Substitutions in a minibinder against a LytTR family protein

The target is a LytTR family DNA-binding domain-containing protein from Parabacteroides.

Target sequence, possibly a single domain: MEQLIFEETFFLYSNKNNMWQVEYNDIVSIECDKPYVRFLLKKSKMIIIKKSLFDVQKNLNEKLFVRINRKTIVNIENVQSVFKNRDVYSLLMQNGLEYVVSIRTVSLVRKCFFLLNSSEKKDKDREDENIQF

Starting binder sequence: EEKIEDTKEYKEFKELQKKVKEKSKKTGEKAEVIIDDDGPKEELLDALKKAIKFLKKFIKDNIQ

Predicted structure:
């Protein structure tokens, strides 16, 4: 029996006699804590699963779950703000946690965050404002 | 020699889970930690300590 089964809107995790269902939309962030990963969910829920961050990442929607550094994947829908201190970008998550964004992912994270928060784009012109800064 | 179930950490974690579950019935605020406890004691102890810290913070933040 597989320990981790990914479905369209949730994944199932099981060990011996137990099975948990985790909705993707409930995930705020995923932290590496070898040999575990910690899923930090909405509503103050935490699930600790014996898997690598890579194993989890490869099965998640890469448009929503962005690896922002070696230890952390975030759900971009749950980023409250992106801020810069000196030359380091960080994320403030809905649950108050802060994460440093690796240099390689800064522009992707900012773009994803802007699209979500500019949000409902009334302009379907594919204007693509290009805020590539 | 000592099984994980007999450690202070494991017992404290279970006690905190109970307290939080009861409190969430009243407040609607849920805090839950689920740990895959099928592993070496040393690694599981570290995970338990972090779960304990998480639950204690939840209780502190929600007991005013």
């Amino acid at each position: 029996m597989e320990q981790l089964i990914f479905e369209e809107t949730f994944f199932l995790y099981s060990n011996k006699n137990n099975m948990w269902q985790v909705e993707y939309n409930d995930i705020v962030s995923i932290e590496c804590d070898k040999p575990y990963v910690r899923f930090l969910l909405k509503k103050s829920k935490m699930i600790i699963i014996k898997k690598s961050l890579f194993d989890v990442q490869k099965n998640l929607n890469e448009k929503l779950f962005v690896r922002i550094n070696r230890k952390t994947i975030v759900n971009i829908e749950n980023v409250q703000s992106v801020f810069k201190n000196r030359d380091v970008y960080s994320l403030l998550m809905q649950n108050g946690l802060e994460y440093v964004v690796s240099i390689r992912t800064v522009s992707l994270v900012r773009k994803c965050f802007f699209l979500l928060n500019s949000s409902e784009k009334k302009d379907k012109d594919r204007e693509d404002e290009n805020i590539q800064f | 020699e000592e099984k994980i179930e007999d450690t202070k950490e494991y017992k404290e974690f279970k006690e905190l889970q109970k307290k939080v579950k009861e409190k969430s019935k009243k407040t609607g605020e849920k805090a839950e930690v689920i740990i895959d406890d099928d592993g070496p004691k040393e690694e599981l102890l570290d995970a338990l300590k972090k779960a304990i810290k998480f639950l204690k913070k939840f209780i502190k933040d929600n007991i005013q």

All structures and binding changes here are computed predictions, not laboratory measurements.

Problem: Does the D36E substitution tend to improve or spoil predicted binding?

Solution: It tends to spoil it in the prediction. Glutamate keeps the charge of the binder's loop residue Asp36 and adds one methylene group. Neither design is placed reliably on the target, so contacts cannot explain the difference. The starting design remains the running best.

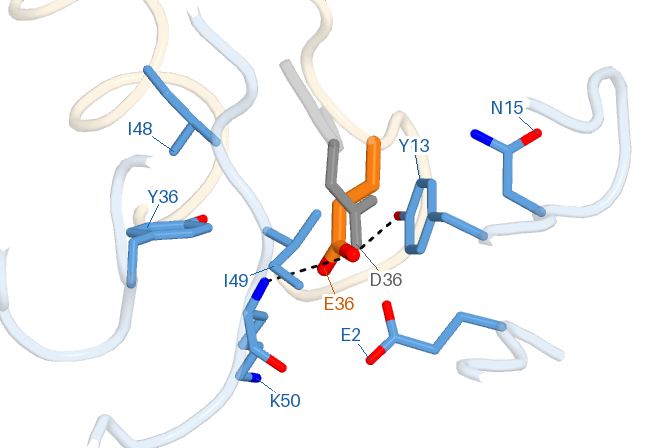
D36E, with the old side chain in gray, the new one in orange, and target residues including Ile48, Ile49 and Lys50 in blue. Throughout, dashed lines are the polar contacts of just the one model drawn; only those that persist from model to model count as bonds in the text.

Problem: What would you expect D36E together with A47L to do to binding strength?

Solution: Probably weaken it, according to the prediction. This mutant also enlarges Ala47 in the binder's second helix. Its placement is still uncertain, and the leucine's own effect is unclear. Neither substitution is kept.

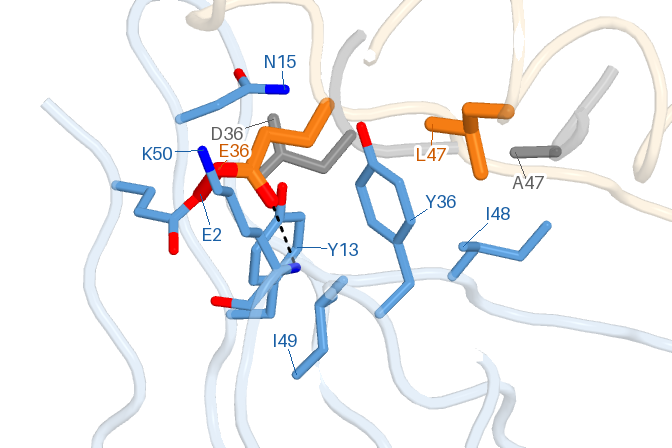
D36E and A47L, with target residues including Tyr13, Tyr36 and Ile48.

Problem: Does D36Y leave the target bound more firmly than the running best does?

Solution: No, it is predicted to bind less firmly. A large aromatic side chain replaces the loop's small acid, but no dependable binding arrangement emerges to interpret. Asp36 stays.

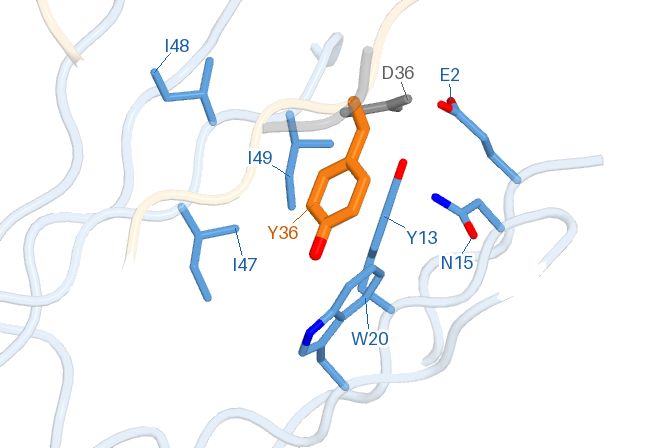
D36Y, with target residues including Tyr13, Trp20 and Ile47.

Problem: Does the A31Y mutant bind better or worse than the running best?

Solution: Worse; predicted binding drops. Another binder loop position gains a bulky ring, in place of a methyl group. The complex remains too uncertain to suggest why this hurts, and Ala31 stays.

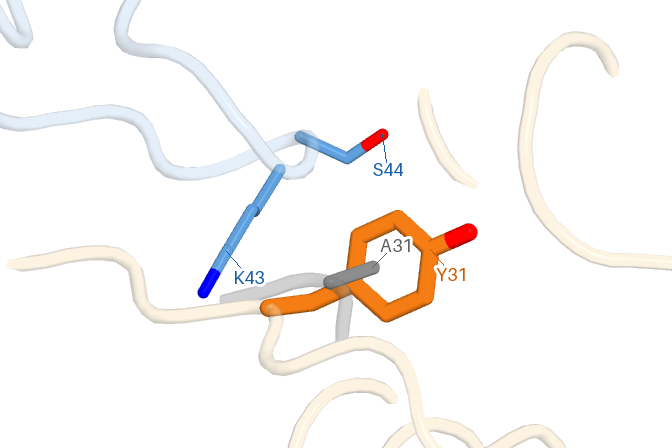
A31Y, with target Lys43 and Ser44.

Problem: Do E43Q and K50T together tend to improve or spoil binding?

Solution: They improve predicted binding greatly, and the binder now takes a well-defined position. Both residues lie in its second helix. Gln43 rests against target Pro35 and Tyr36, makes a backbone hydrogen bond to Tyr36, and hydrogen bonds to target Lys50. Binder Thr50 sits against target Arg38, Met46 and Ile48.

Glutamine's neutral amide can both donate and accept hydrogen bonds. Threonine removes a positive charge near target Arg38 and may fit the hydrophobic neighbors better. Either could help, but neither is tested alone. Both enter the running best.

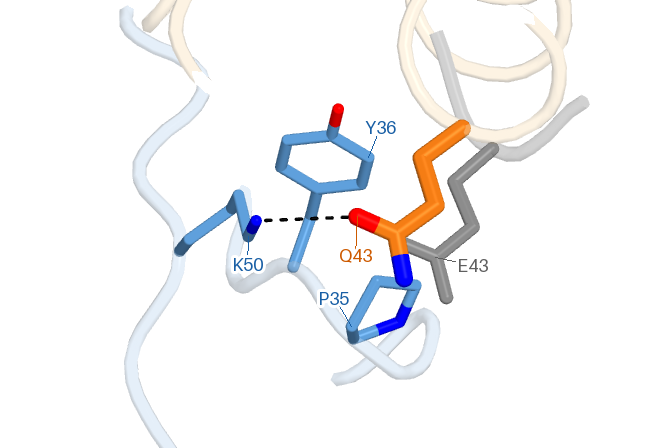
E43Q, with target Pro35, Tyr36 and Lys50.

Problem: What would you expect F54W to do to binding strength, if anything?

Solution: The prediction is that it weakens it. In the second helix, Trp54 meets the same target residues as Phe54, namely Ser44, Lys45 and Met46. Elsewhere, binder Asp36 gains a hydrogen bond to target Asn15, while binder Thr50 loses contact with target Ile48. The larger ring may disturb how the helix sits. Phe54 is retained.

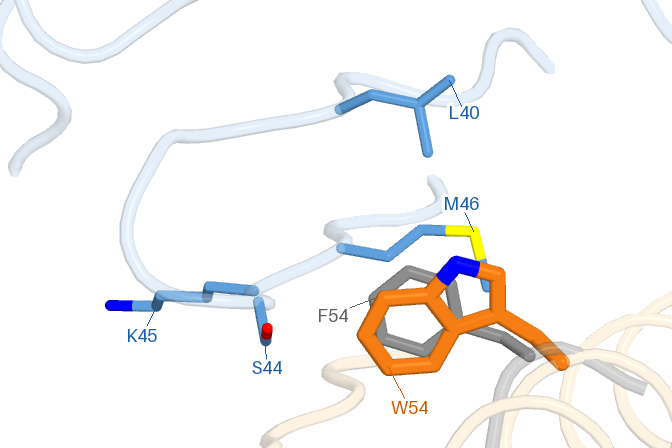
F54W, with target Leu40, Ser44, Lys45 and Met46.

Problem: Does L44V leave the target more firmly bound?

Solution: Yes, more firmly in the prediction. Leu44, in the second helix, only grazes target Tyr36, whereas Val44 makes a backbone hydrogen bond to it. Valine's side chain cannot form that bond, so its smaller size may help indirectly by letting the helix settle. Binder Thr50 loses contact with target Arg38, which suggests that this contact is dispensable. Val44 is carried forward.

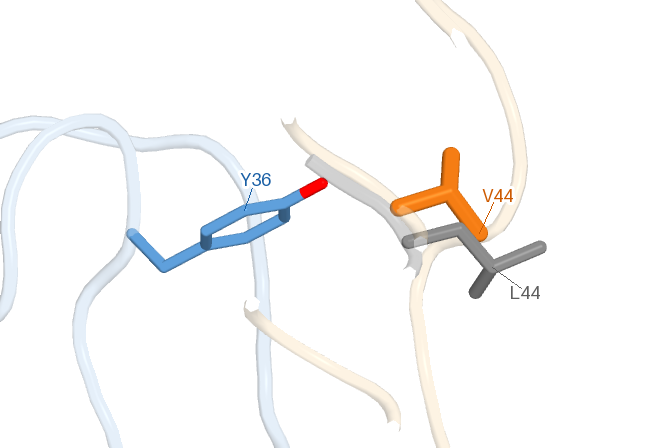
L44V, with target Tyr36.

Problem: Suppose you are deciding whether to order the D38I mutant. Does it bind better or worse than the running best?

Solution: Worse; computed binding drops. Binder loop residue Asp38 brushes target Gln3 and Lys16, while Ile38 lies against Lys16. Binder Asp36 trades its hydrogen bond to target Gln3 for a hydrogen bond and packing with target Tyr13, and it approaches the like charge of target Glu2. Binder Ile34 also loses its packing against Tyr13. The repulsion and lost packing may outweigh the gains. Asp38 stays.

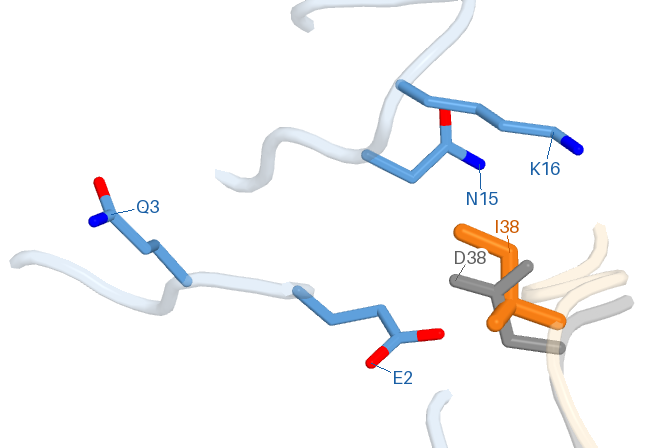
D38I, with target Glu2, Gln3, Asn15 and Lys16.

Problem: Does combining F54A with F58E tend to improve or spoil binding?

Solution: It spoils predicted binding badly. In the running best, Phe54 covers target Ser44 and Met46, and Phe58, one helical turn along, also meets Ser44. With a methyl group and an acid in their places, the binder no longer docks reliably. Lost hydrophobic packing is a plausible cause, though the two effects cannot be separated. Both phenylalanines stay.

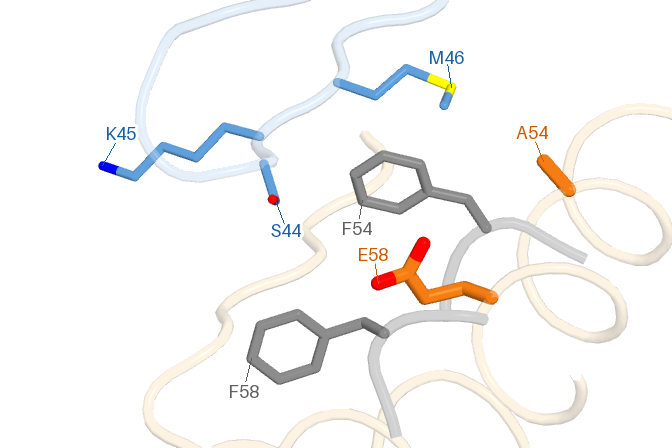
F54A and F58E, with target Ser44, Lys45 and Met46.

Problem: What, if anything, would you expect V44I to do to binding strength?

Solution: Probably nothing; the prediction is about the same. Ile44 only skims target Tyr36, without the backbone hydrogen bond seen for Val44, while binder Asp36 gains packing against target Tyr13. These changes may offset each other. Valine and isoleucine both branch next to the backbone, a shape that may suit this position better than leucine's. The running best keeps Val44.

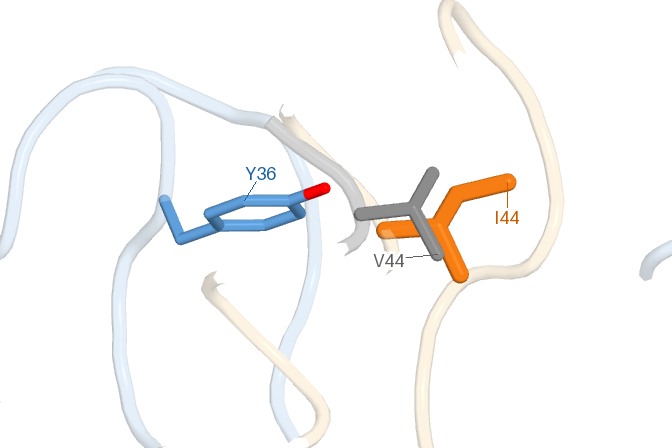
V44I, with target Tyr36.

Problem: Do E32D and D36F together leave the target bound more firmly?

Solution: No, far less firmly in the prediction. Glu32, in the binder's strand, pairs its backbone with target Ser44 and Met46 and lies against Lys45. Binder Asp36 pairs with the backbone of target Ile48 and hydrogen bonds to target Gln3 and the Lys50 backbone. The mutant has no reliable placement. Shortening one acid and replacing the other with a nonpolar ring may disrupt the strand pairing, but neither substitution can be singled out. Both are dropped.

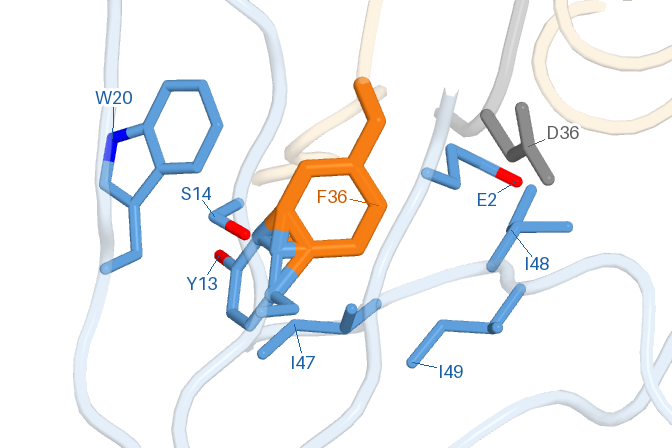
D36F, with target residues including Tyr13, Trp20, Ile47 and Ile48.

Problem: Does the D36K mutant bind better or worse than the running best?

Solution: Much worse; predicted binding drops sharply. Binder Asp36 has hydrogen bonds to target Gln3, Ile48 and Lys50, but with lysine there the whole arrangement becomes uncertain. Lysine is longer, oppositely charged and unable to accept hydrogen bonds at its tip, so the site seems to prefer a short acceptor. Asp36 stays.

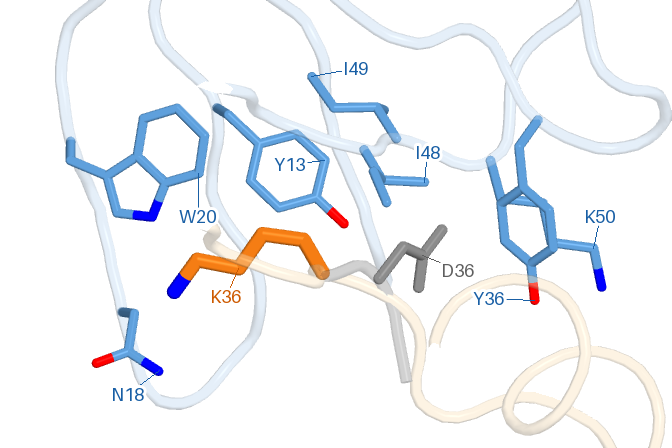
D36K, with target residues including Tyr13, Ile48, Ile49 and Lys50.

Problem: Does the K30S substitution tend to improve or spoil binding?

Solution: It tends to improve predicted binding. Both residues at this binder loop position make only glancing contact with target Lys43 and Ser44, but neighboring binder Ala31 now rests on Ser44. Removing a long, positive side chain near target Lys43 may let the loop draw closer. Ser30 joins the running best.

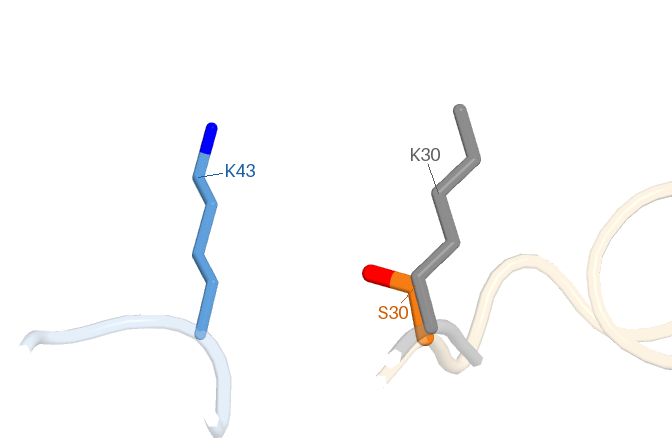
K30S, with target Lys43.

Problem: What would you expect S30K with D36E to do to binding strength?

Solution: Weaken it greatly, the prediction says. Binder Ser30 lightly touches target Lys43 and Ser44, while binder Asp36 bonds to target Gln3, Ile48 and Lys50 and packs against Ile49. The mutant cannot be placed with confidence. Because S30K simply restores the previous running best, which docks well, the loss of placement points to D36E. Charge alone seems insufficient, and aspartate's shorter reach probably matters. Neither substitution is kept.

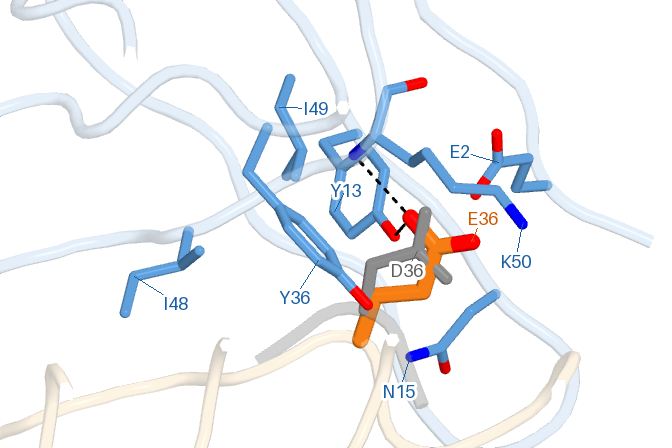
D36E, with target residues including Ile48, Ile49 and Lys50.

Problem: Does I35A leave the target bound more firmly than the running best does?

Solution: No, it is predicted to bind far less firmly. Ile35, in the binder's strand, hardly reaches target Tyr13 and Ile48, yet alanine leaves no dependable complex. Those faint contacts do not explain so large a loss. Isoleucine favors strands and may support the binder's own fold. Ile35 stays.

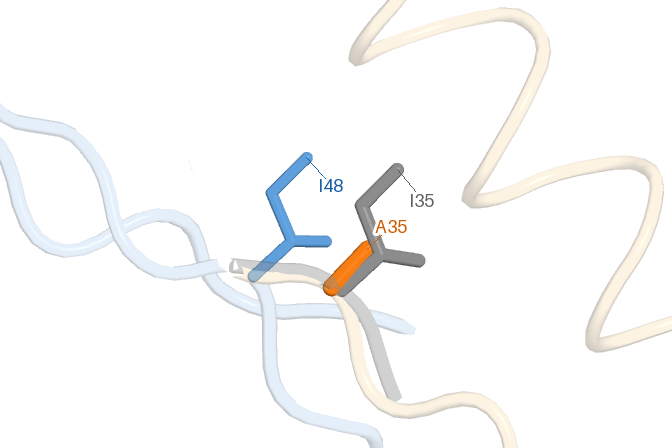
I35A, with target Ile48.

Problem: If you order the D46K mutant, should you expect better or worse binding?

Solution: Better; predicted binding improves. Asp46, in the second helix, has no consistent target partner. Lys46 forms a salt bridge with target Asp33 and a hydrogen bond to the backbone of target Lys34. Its length and positive charge appear to suit this acidic spot. Lys46 is carried forward.

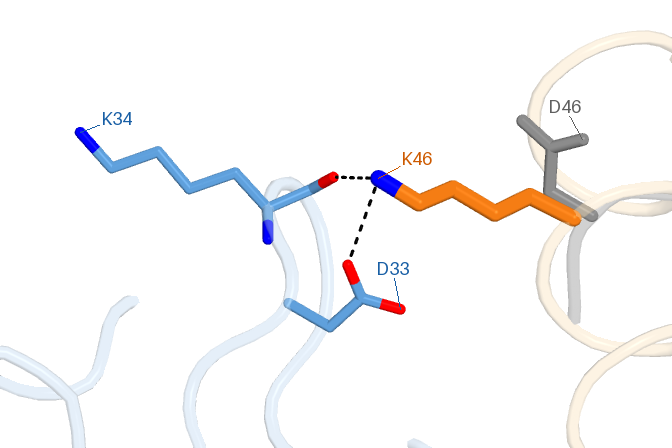
D46K, with target Asp33 and Lys34.

Problem: Does the D38S substitution tend to improve or spoil binding?

Solution: It seems to do neither in the prediction. Binder Asp38 now grazes target Lys50, and Ser38 grazes both Glu2 and Lys50. Binder Asp36 loses its hydrogen bond to target Gln3 at no evident cost, suggesting that its other contacts matter more. This loop position appears to tolerate a small polar residue better than isoleucine. Asp38 is retained.

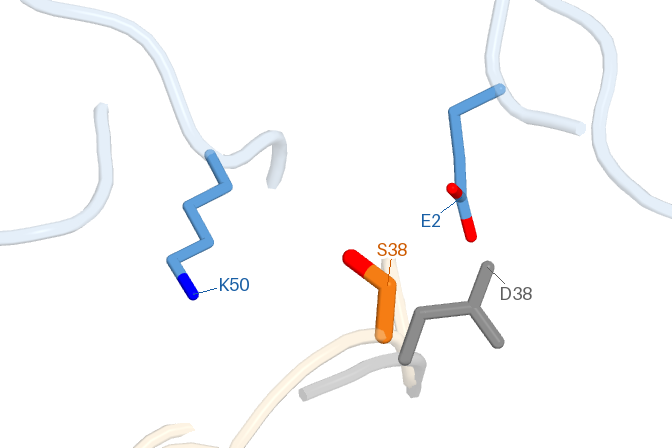
D38S, with target Glu2 and Lys50.

The best design overall carries K30S, E43Q, L44V, D46K and K50T. It is predicted to bind far better than the start, with a confidently modelled interface.

Final binder sequence: EEKIEDTKEYKEFKELQKKVKEKSKKTGESAEVIIDDDGPKEQVLKALKTAIKFLKKFIKDNIQ

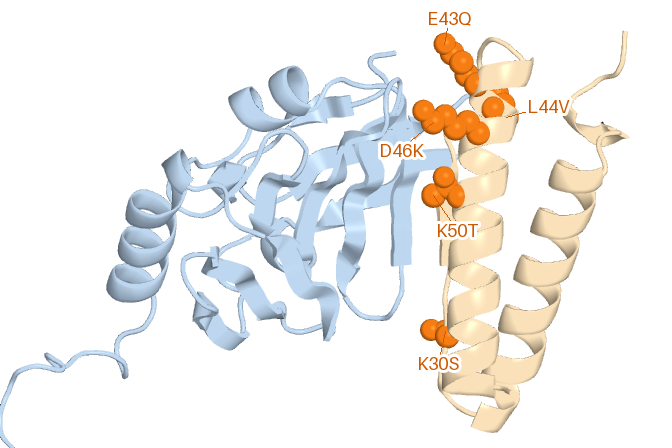
The whole final complex, with the target in pale blue, the binder in pale orange, and side chains that differ from the start as orange spheres.

The predictions favor a binder that pairs a strand with the target's and lays a helix alongside. Binder Glu32, Ile34 and Asp36 supply backbone hydrogen bonds to target Ser44, Met46 and Ile48. Branched hydrophobic side chains suit this strand: Val33 meets target Met46 and Ile48, Ile34 meets target Tyr13, Trp20 and Ile47, and Ile35 matters despite little contact. Binder position 36 favors aspartate over every alternative tried.

Along the helix, the predictions favor neutral, polar Gln43 by target Pro35, Tyr36 and Lys50, together with compact Thr50 over target Met46 and Ile48. Valine or isoleucine suits position 44 near target Tyr36, where binder Ala47 also rests. Positive Lys46 complements target Asp33, and Phe54 and Phe58 provide aromatic packing around target Ser44.

The changes to avoid are lengthening Asp36 or reversing its charge, trimming Ile35, enlarging Phe54 to tryptophan, and removing both phenylalanines. In the binder's loops, the predictions favor small polar side chains over lysine at position 30 or isoleucine at position 38.